# Fitting a nanobody to an SsgA family regulator

How can a binder grip a surface that mixes acidic side chains, exposed aromatic rings and a strand's polar backbone? Rings favor burial, while charges and backbone groups need partners to replace the water they lose. The target posing this problem is an SsgA family sporulation/cell division regulator from Amycolatopsis.

Target sequence: MTTIEFTVHVLVETGQAAVNGRYDAAEPYAISFGFPGADWAISRDMLAEALRDGQAGIGDVRVTARGDLITVGLSSPDGCGWVVFRRDDLAELVSRTFDTVRPGTEGDALDWSAAAEVFPGVSFR

Starting nanobody: EVQLLESGGGLVQAGDSLRLSCAASGRTSSIAYMGWFRQAPGKEREFVAAINWNNGRTYYADSVKGRFTISRDNAKNTVYLQMNSLKPEDTAIYYCAAFDRLDTLRGLRGIQFDYWGQGTQVTVSS

In silico complex, binder last:
Amino acid sequence: MTTIEFTVHVLVETGQAAVNGRYDAAEPYAISFGFPGADWAISRDMLAEALRDGQAGIGDVRVTARGDLITVGLSSPDGCGWVVFRRDDLAELVSRTFDTVRPGTEGDALDWSAAAEVFPGVSFR
Amino acid sequence: EVQLLESGGGLVQAGDSLRLSCAASGRTSSIAYMGWFRQAPGKEREFVAAINWNNGRTYYADSVKGRFTISRDNAKNTVYLQMNSLKPEDTAIYYCAAFDRLDTLRGLRGIQFDYWGQGTQVTVSS
Repeated sequence: MTTIEFTVHVLVETGQAAVNGRYDAAEPYAISFGFPGADWAISRDMLAEALRDGQAGIGDVRVTARGDLITVGLSSPDGCGWVVFRRDDLAELVSRTFDTVRPGTEGDALDWSAAAEVFPGVSFR
Repeated sequence: EVQLLESGGGLVQAGDSLRLSCAASGRTSSIAYMGWFRQAPGKEREFVAAINWNNGRTYYADSVKGRFTISRDNAKNTVYLQMNSLKPEDTAIYYCAAFDRLDTLRGLRGIQFDYWGQGTQVTVSS
């Protein structure tokens, strides 16, 4: 099972921060970030779309590219925040994840039997 | 948001065939997978089949390989499950599910499907 562990440098409200994170081939659609204050899992495809098209996201995560900076807006019912990446750093990270699990092949590595656990209503443990 | 509506369930005899349909509506442009799950009385829900919405790759549970075929119709935003050589063990409520590649992710292993239909009953008598 392939896991990428990484550190990226970002700007947050309180200043510069080194953020640890991971990408797990078993969860190929998400990149995990240990942001100050909270861990977030962010869609790999959303980040790729923002890098390509300049913006992405319609919900709790919104990503905007301006010049060499990528701003990730994070919101919840309890509040909001932001994190700024250098474009090149985020692009390199996303590229590494695509080299690890190529687009279109994500399902080949999944344990589909585990996906059955998410069911609305009564579920067994 | 995505809404899923299943149809095609019913009562059949062992050895018969049946075709389930699931129509997707709402915001469907970023769906990565649609799939079928089933739950028999007193049993845990189990995976049946899934299809990658963009490239058509298919995935099947071992118990249905060779008998069931998942397919899609892009024009109708519909996924089908063709069930051949049905056995009494296939009796269950069959649920359609969808995974959107741009939604916030949850779960510790692989894909967790965010959108589910209400289910359609398939009963196979011997």

Every structure and outcome here is a computer model's prediction about binding, not a measurement. Numbering runs sequentially along each chain, without an antibody scheme. Substitutions are always in the binder, and each mutant is built on and compared with the current lead, initially the starting nanobody.

## CDR3 and the surface around target Met46

What do R27K, N55W, L102P and T104I do together? The original residues respectively touch target Ile58, the Gly104 backbone, the Asp45/Met46 pair and, faintly, Ala41.

Prediction: The combination is predicted to be harmful. Binder Trp55 and Ile104 find new packing, but Pro102 leaves target Asp45 and Met46, and backbone hydrogen bonds from binder Arg101 and Arg109 disappear. Proline's rigidity may distort CDR3.

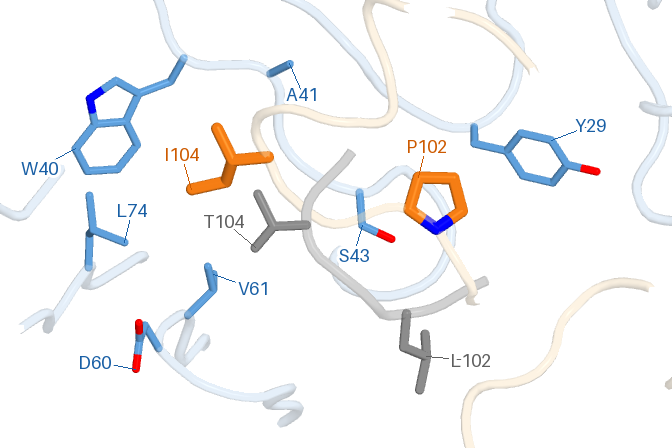
T104I and L102P near target Trp40, Ser43 and Val61, with old side chains gray, new ones orange and target residues blue. These views use one predicted model apiece and draw its polar contacts as dashes; the text follows the consensus of the predictions, so the two can differ.

How about Y33D, R57S, L102Y and L105P? Binder Tyr33 rests against target Tyr29 and Trp112, Arg57 pairs with target Asp108, and the leucines meet target Asp45, Met46 and Ala30.

Prediction: This mutant is also predicted to be harmful. Binder Tyr102 hydrogen-bonds to target Glu49, but the salt bridge goes and Asp33 loses target Trp112. Removing a positive charge and adding a negative one probably suits this acidic surface poorly.

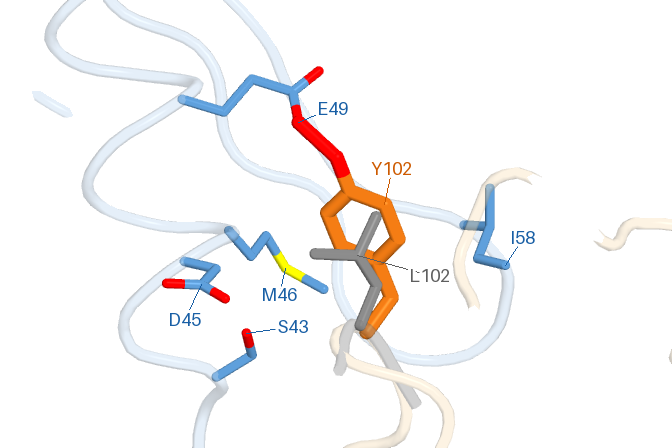
L102Y beside target Asp45, Met46 and Glu49.

What follows from R27M, L102S and D103L? Binder Arg27 contacts target Ile58, Leu102 covers target Asp45 and Met46, and Asp103 grazes target Ser43.

Prediction: These substitutions are predicted to be harmless but bring no gain, so the lead stays. The pose shifts, the new side chains make little contact, and binder Ile111 leaves target Tyr29. The lost packing appears dispensable here.

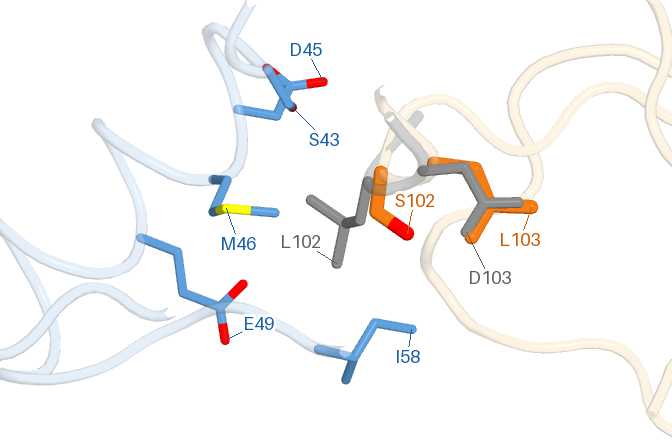
L102S and D103L near target Ser43, Met46 and Ile58.

What if L102Y comes with F99M and I111L? Binder Leu102 lies on target Asp45 and Met46, while Phe99 and Ile111 share target Tyr29.

Prediction: Together they are predicted to be harmful. Binder Tyr102 again reaches target Glu49, but neither Met99 nor Leu111 holds target Tyr29. Since the previous mutant tolerates losing that contact from position 111, the missing ring at 99 is a plausible cause.

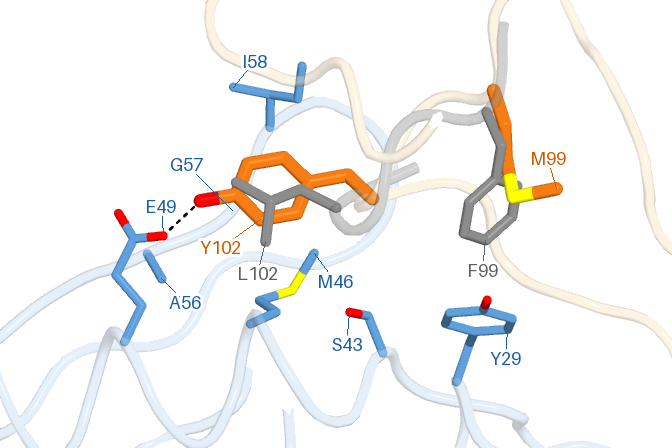
L102Y and F99M with target Tyr29, Met46 and Glu49.

## The strand around target Ala41

How do R57K, D103R and L105E fare? Binder Arg57 forms a salt bridge with target Asp108, Asp103 brushes target Ser43, and Leu105 sits against target Ala30.

Prediction: The set is predicted to be helpful and becomes the current lead. Binder Lys57 keeps the bridge. In a shifted pose, the Glu105 backbone pairs with that of target Ala41, and binder Thr104 hydrogen-bonds to the target's Ser43 backbone. Better alignment along the strand may explain the gain, though no single substitution can be credited.

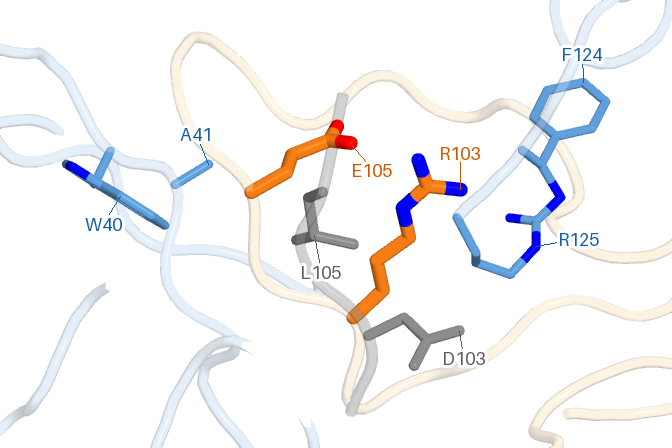
L105E and D103R near target Trp40 and Ala41, with the old binder laid onto the new pose.

What happens with N52T, G107N and Y115W? Binder Asn52 skims target Gly104, binder Gly107 pairs backbone to backbone with target Asp39 and Ala41, and Tyr115 has no lasting contact.

Prediction: A harmful effect is predicted. Asn107 loses the strand pairing, and binder Tyr33 loses its hydrogen bonds to the target. Glycine may permit a backbone shape that asparagine adopts less readily.

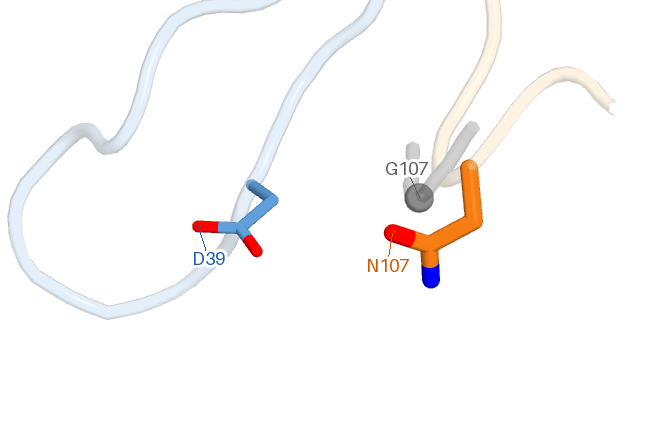
G107N beside target Asp39.

What comes of Y33V, L102Y, T104S and L108S? Binder Tyr33 touches target Tyr29, Gly107, Leu110 and Trp112, and Leu102 touches target Asp45 and Met46. Thr104 lies against target Trp40, Ile42 and Val61, while Leu108 only grazes the target.

Prediction: This mutant is predicted to be helpful, and all its substitutions carry forward. Val33 retains target Trp112, and Ser104 keeps the hydrogen bond to the target's Ser43 backbone. Tyr102 preserves leucine's packing and bonds to target Glu49. That bond may contribute, but it also appears in harmful mutants, so context seems to matter.

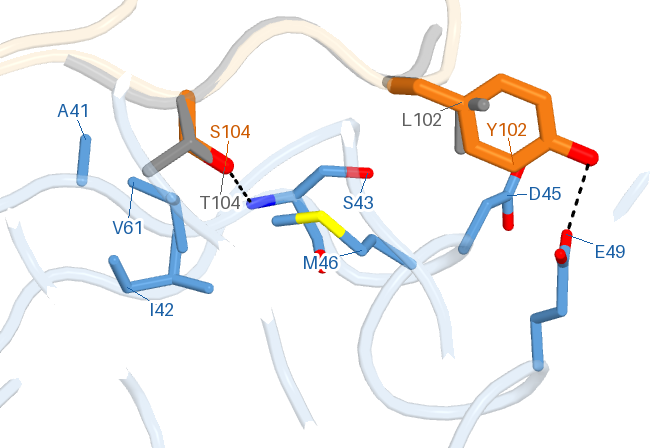
T104S and L102Y among target Ile42, Ser43, Met46 and Glu49.

## Around target Trp112 and Trp40

What does A50L do, given that binder Ala50 already touches target Trp112?

Prediction: It is predicted to be harmless, leaving the lead unchanged. Leucine meets the same ring without finding another partner, so the extra bulk apparently adds little.

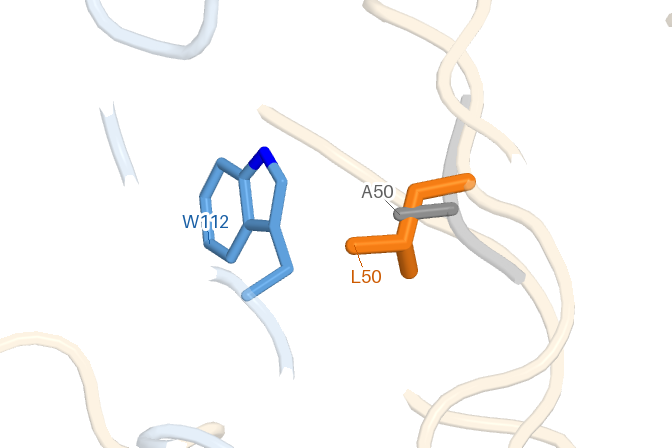
A50L against target Trp112.

And R106L? Binder Arg106 lies along target Ala38 and Trp40 and forms a salt bridge with target Asp78.

Prediction: Again the substitution is predicted to be harmless, with no gain to carry forward. Leu106 keeps contact with target Trp40, suggesting that the salt bridge is expendable.

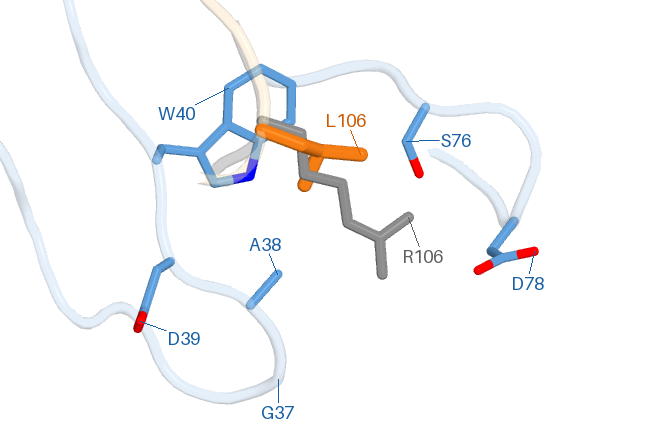
R106L near target Ala38, Trp40 and Asp78.

What about R106W with R109M and I111M? Besides those Arg106 contacts, binder Arg109 touches target Ala30, and Ile111 meets target Leu110, Ala114 and Ala115.

Prediction: The trio is predicted to be harmful. Trp106 still reaches target Trp40, but Met109 makes only glancing contact, and Met111 trades the target's helical alanines for its Tyr29. Poorer packing along this stretch of CDR3 may be responsible.

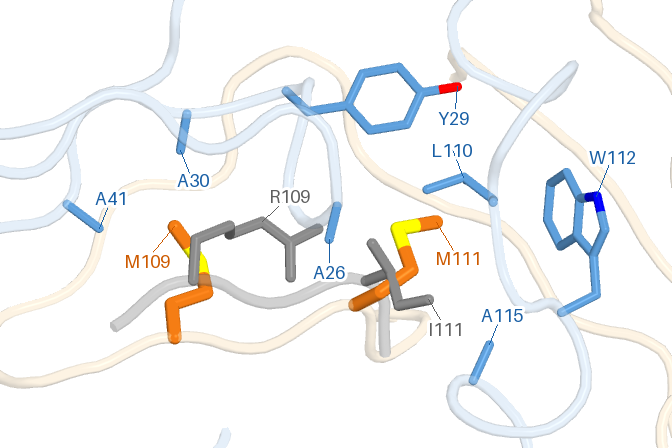
I111M and R109M near target Tyr29, Ala30, Leu110 and Ala115.

How does the lead respond to Y59I, Y102N, S104H and F113W? Binder Tyr59, Tyr102 and Ser104 hydrogen-bond to target Asp108, Glu49 and Ser43 respectively, and both Tyr59 and Phe113 contact target Trp112.

Prediction: This mutant is predicted to be very harmful. No reliable pose emerges, so its contacts cannot explain the result. Disturbing several anchoring points at once is one possibility.

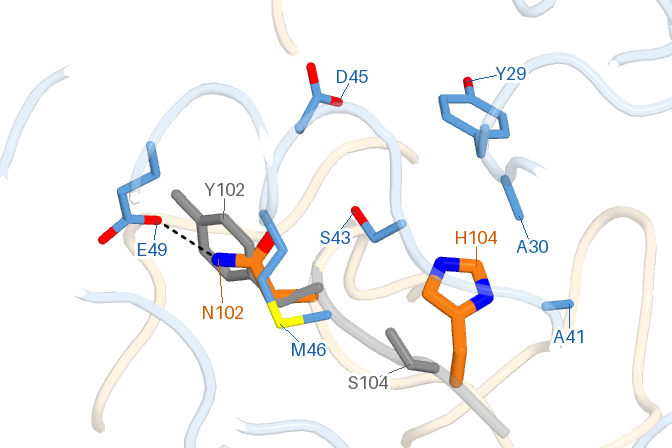
S104H and Y102N with target Ser43, Asp45, Met46 and Glu49.

## CDR1 and CDR3 across the interface

What is the effect of M34I, at a CDR1 position without stable target contact?

Prediction: The substitution is predicted to be helpful and joins the current lead. Ile34 also stays off the target, yet binder Ala32 gains target Tyr29 and binder Ile111 gains target Glu27, while some contacts with target Ala114 and Ala115 lapse. This position usually faces the nanobody core, so a branched side chain may act by repositioning the loops.

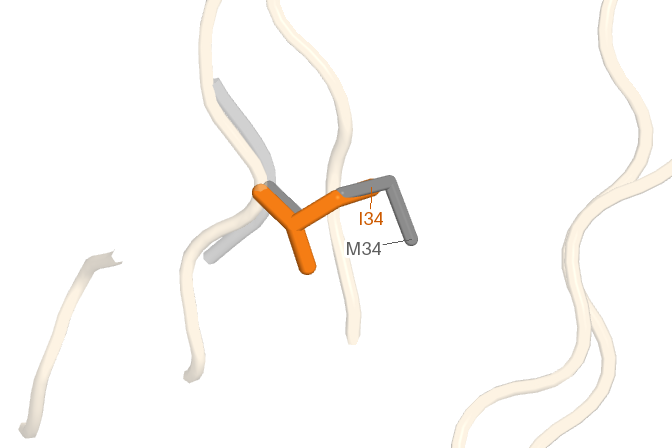
M34I, with no target residue close enough to draw.

What does E105L, a return to leucine, do? Binder Glu105 pairs through its backbone with target Ala41.

Prediction: The reversal is predicted to be harmless, and the lead keeps glutamate. Leucine makes the same backbone bond, which suggests that the side chain matters little here.

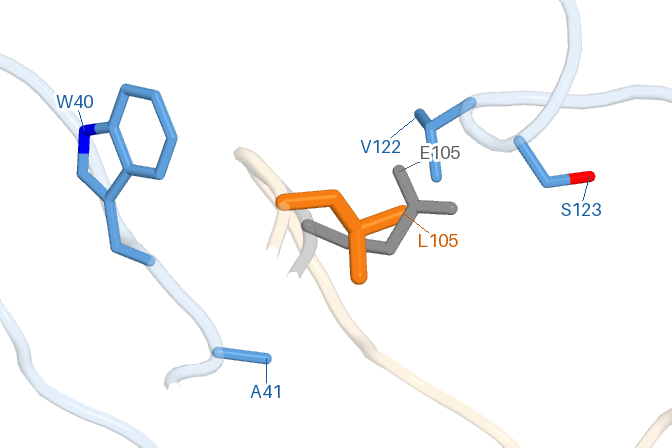
E105L beside target Trp40 and Ala41.

How do A32S, F99G, I111L and F113I combine? Binder Ala32 and Phe99 touch target Tyr29, Ile111 spans target Glu27, Leu110, Ala114 and Ala115, and Phe113 rests on target Trp112 and Ala115.

Prediction: They are predicted to be harmful. Ser32 keeps target Tyr29 and Leu111 reaches target Val118, but Gly99 loses contact and Ile113 scarcely reaches its partners. Removing the aromatic rings probably loosens the fit.

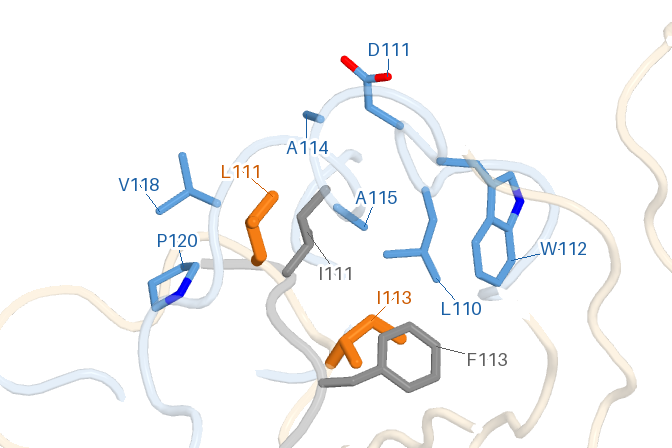
I111L and F113I near target Trp112, Ala115 and Val118.

What results from A32G, S104R and F113L? Binder Ala32 meets target Tyr29, Ser104 sits by target Ile42, Ser43 and Val61, and Phe113 contacts target Trp112 and Ala115.

Prediction: A strongly harmful effect is predicted. Gly32 nearly leaves target Tyr29, Arg104 bonds to the target backbone at Ile58 instead of Ser43, and Leu113 loses target Trp112. Binder Tyr59 also loses its hydrogen bond to target Asp108. Crowding by arginine and reduced aromatic packing may both contribute.

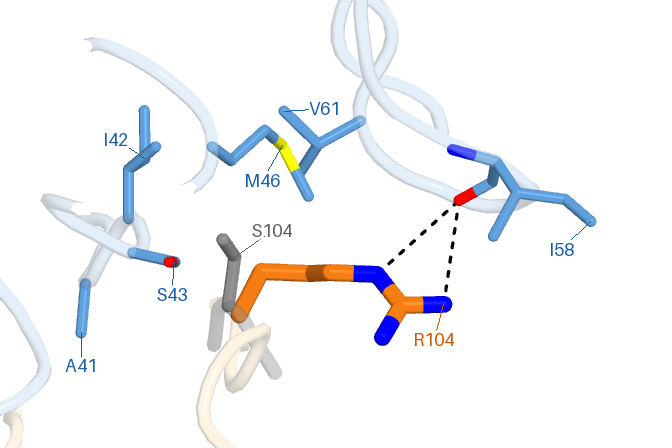
S104R among target Ile42, Ser43, Ile58 and Val61.

## The whole interface

The best design carries Y33V, M34I, R57K, L102Y, D103R, T104S, L105E and L108S. It is predicted to bind far better than the start, with a confidently modelled interface.

Final sequence: EVQLLESGGGLVQAGDSLRLSCAASGRTSSIAVIGWFRQAPGKEREFVAAINWNNGKTYYADSVKGRFTISRDNAKNTVYLQMNSLKPEDTAIYYCAAFDRYRSERGSRGIQFDYWGQGTQVTVSS

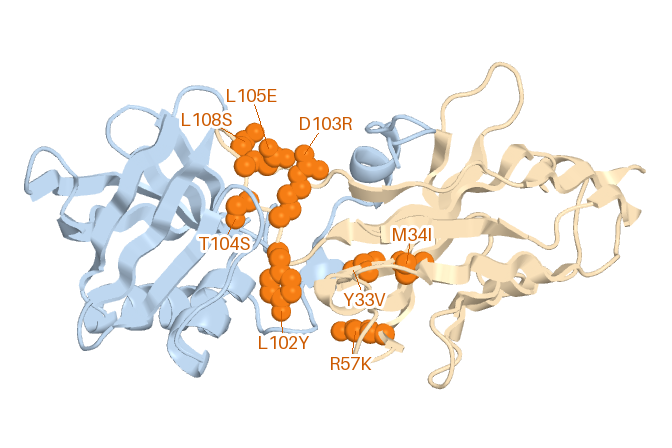
The final complex, with the target pale blue, the binder pale orange and side chains that differ from the start as orange spheres.

The predictions favor a CDR3 whose backbone pairs with the target strand from Asp39 to Ser43, with a small hydroxyl-bearing residue at binder position 104 and glycine at 107. They favor aromatic binder residues at 59 and 113 against target Trp112, and at 99 against target Tyr29, with isoleucine at 34 as indirect support. The target's acids Asp108, Asp45 and Glu49 are met by binder Lys57, Arg101 and Tyr102 respectively.

Binder positions 50, 105 and 106 each tolerate leucine. The warnings are less certain because they come from grouped substitutions, but the predictions favor avoiding proline within CDR3, bulk at 104, added negative charge around 33 and 57, and loss of the rings at 59, 99 and 113.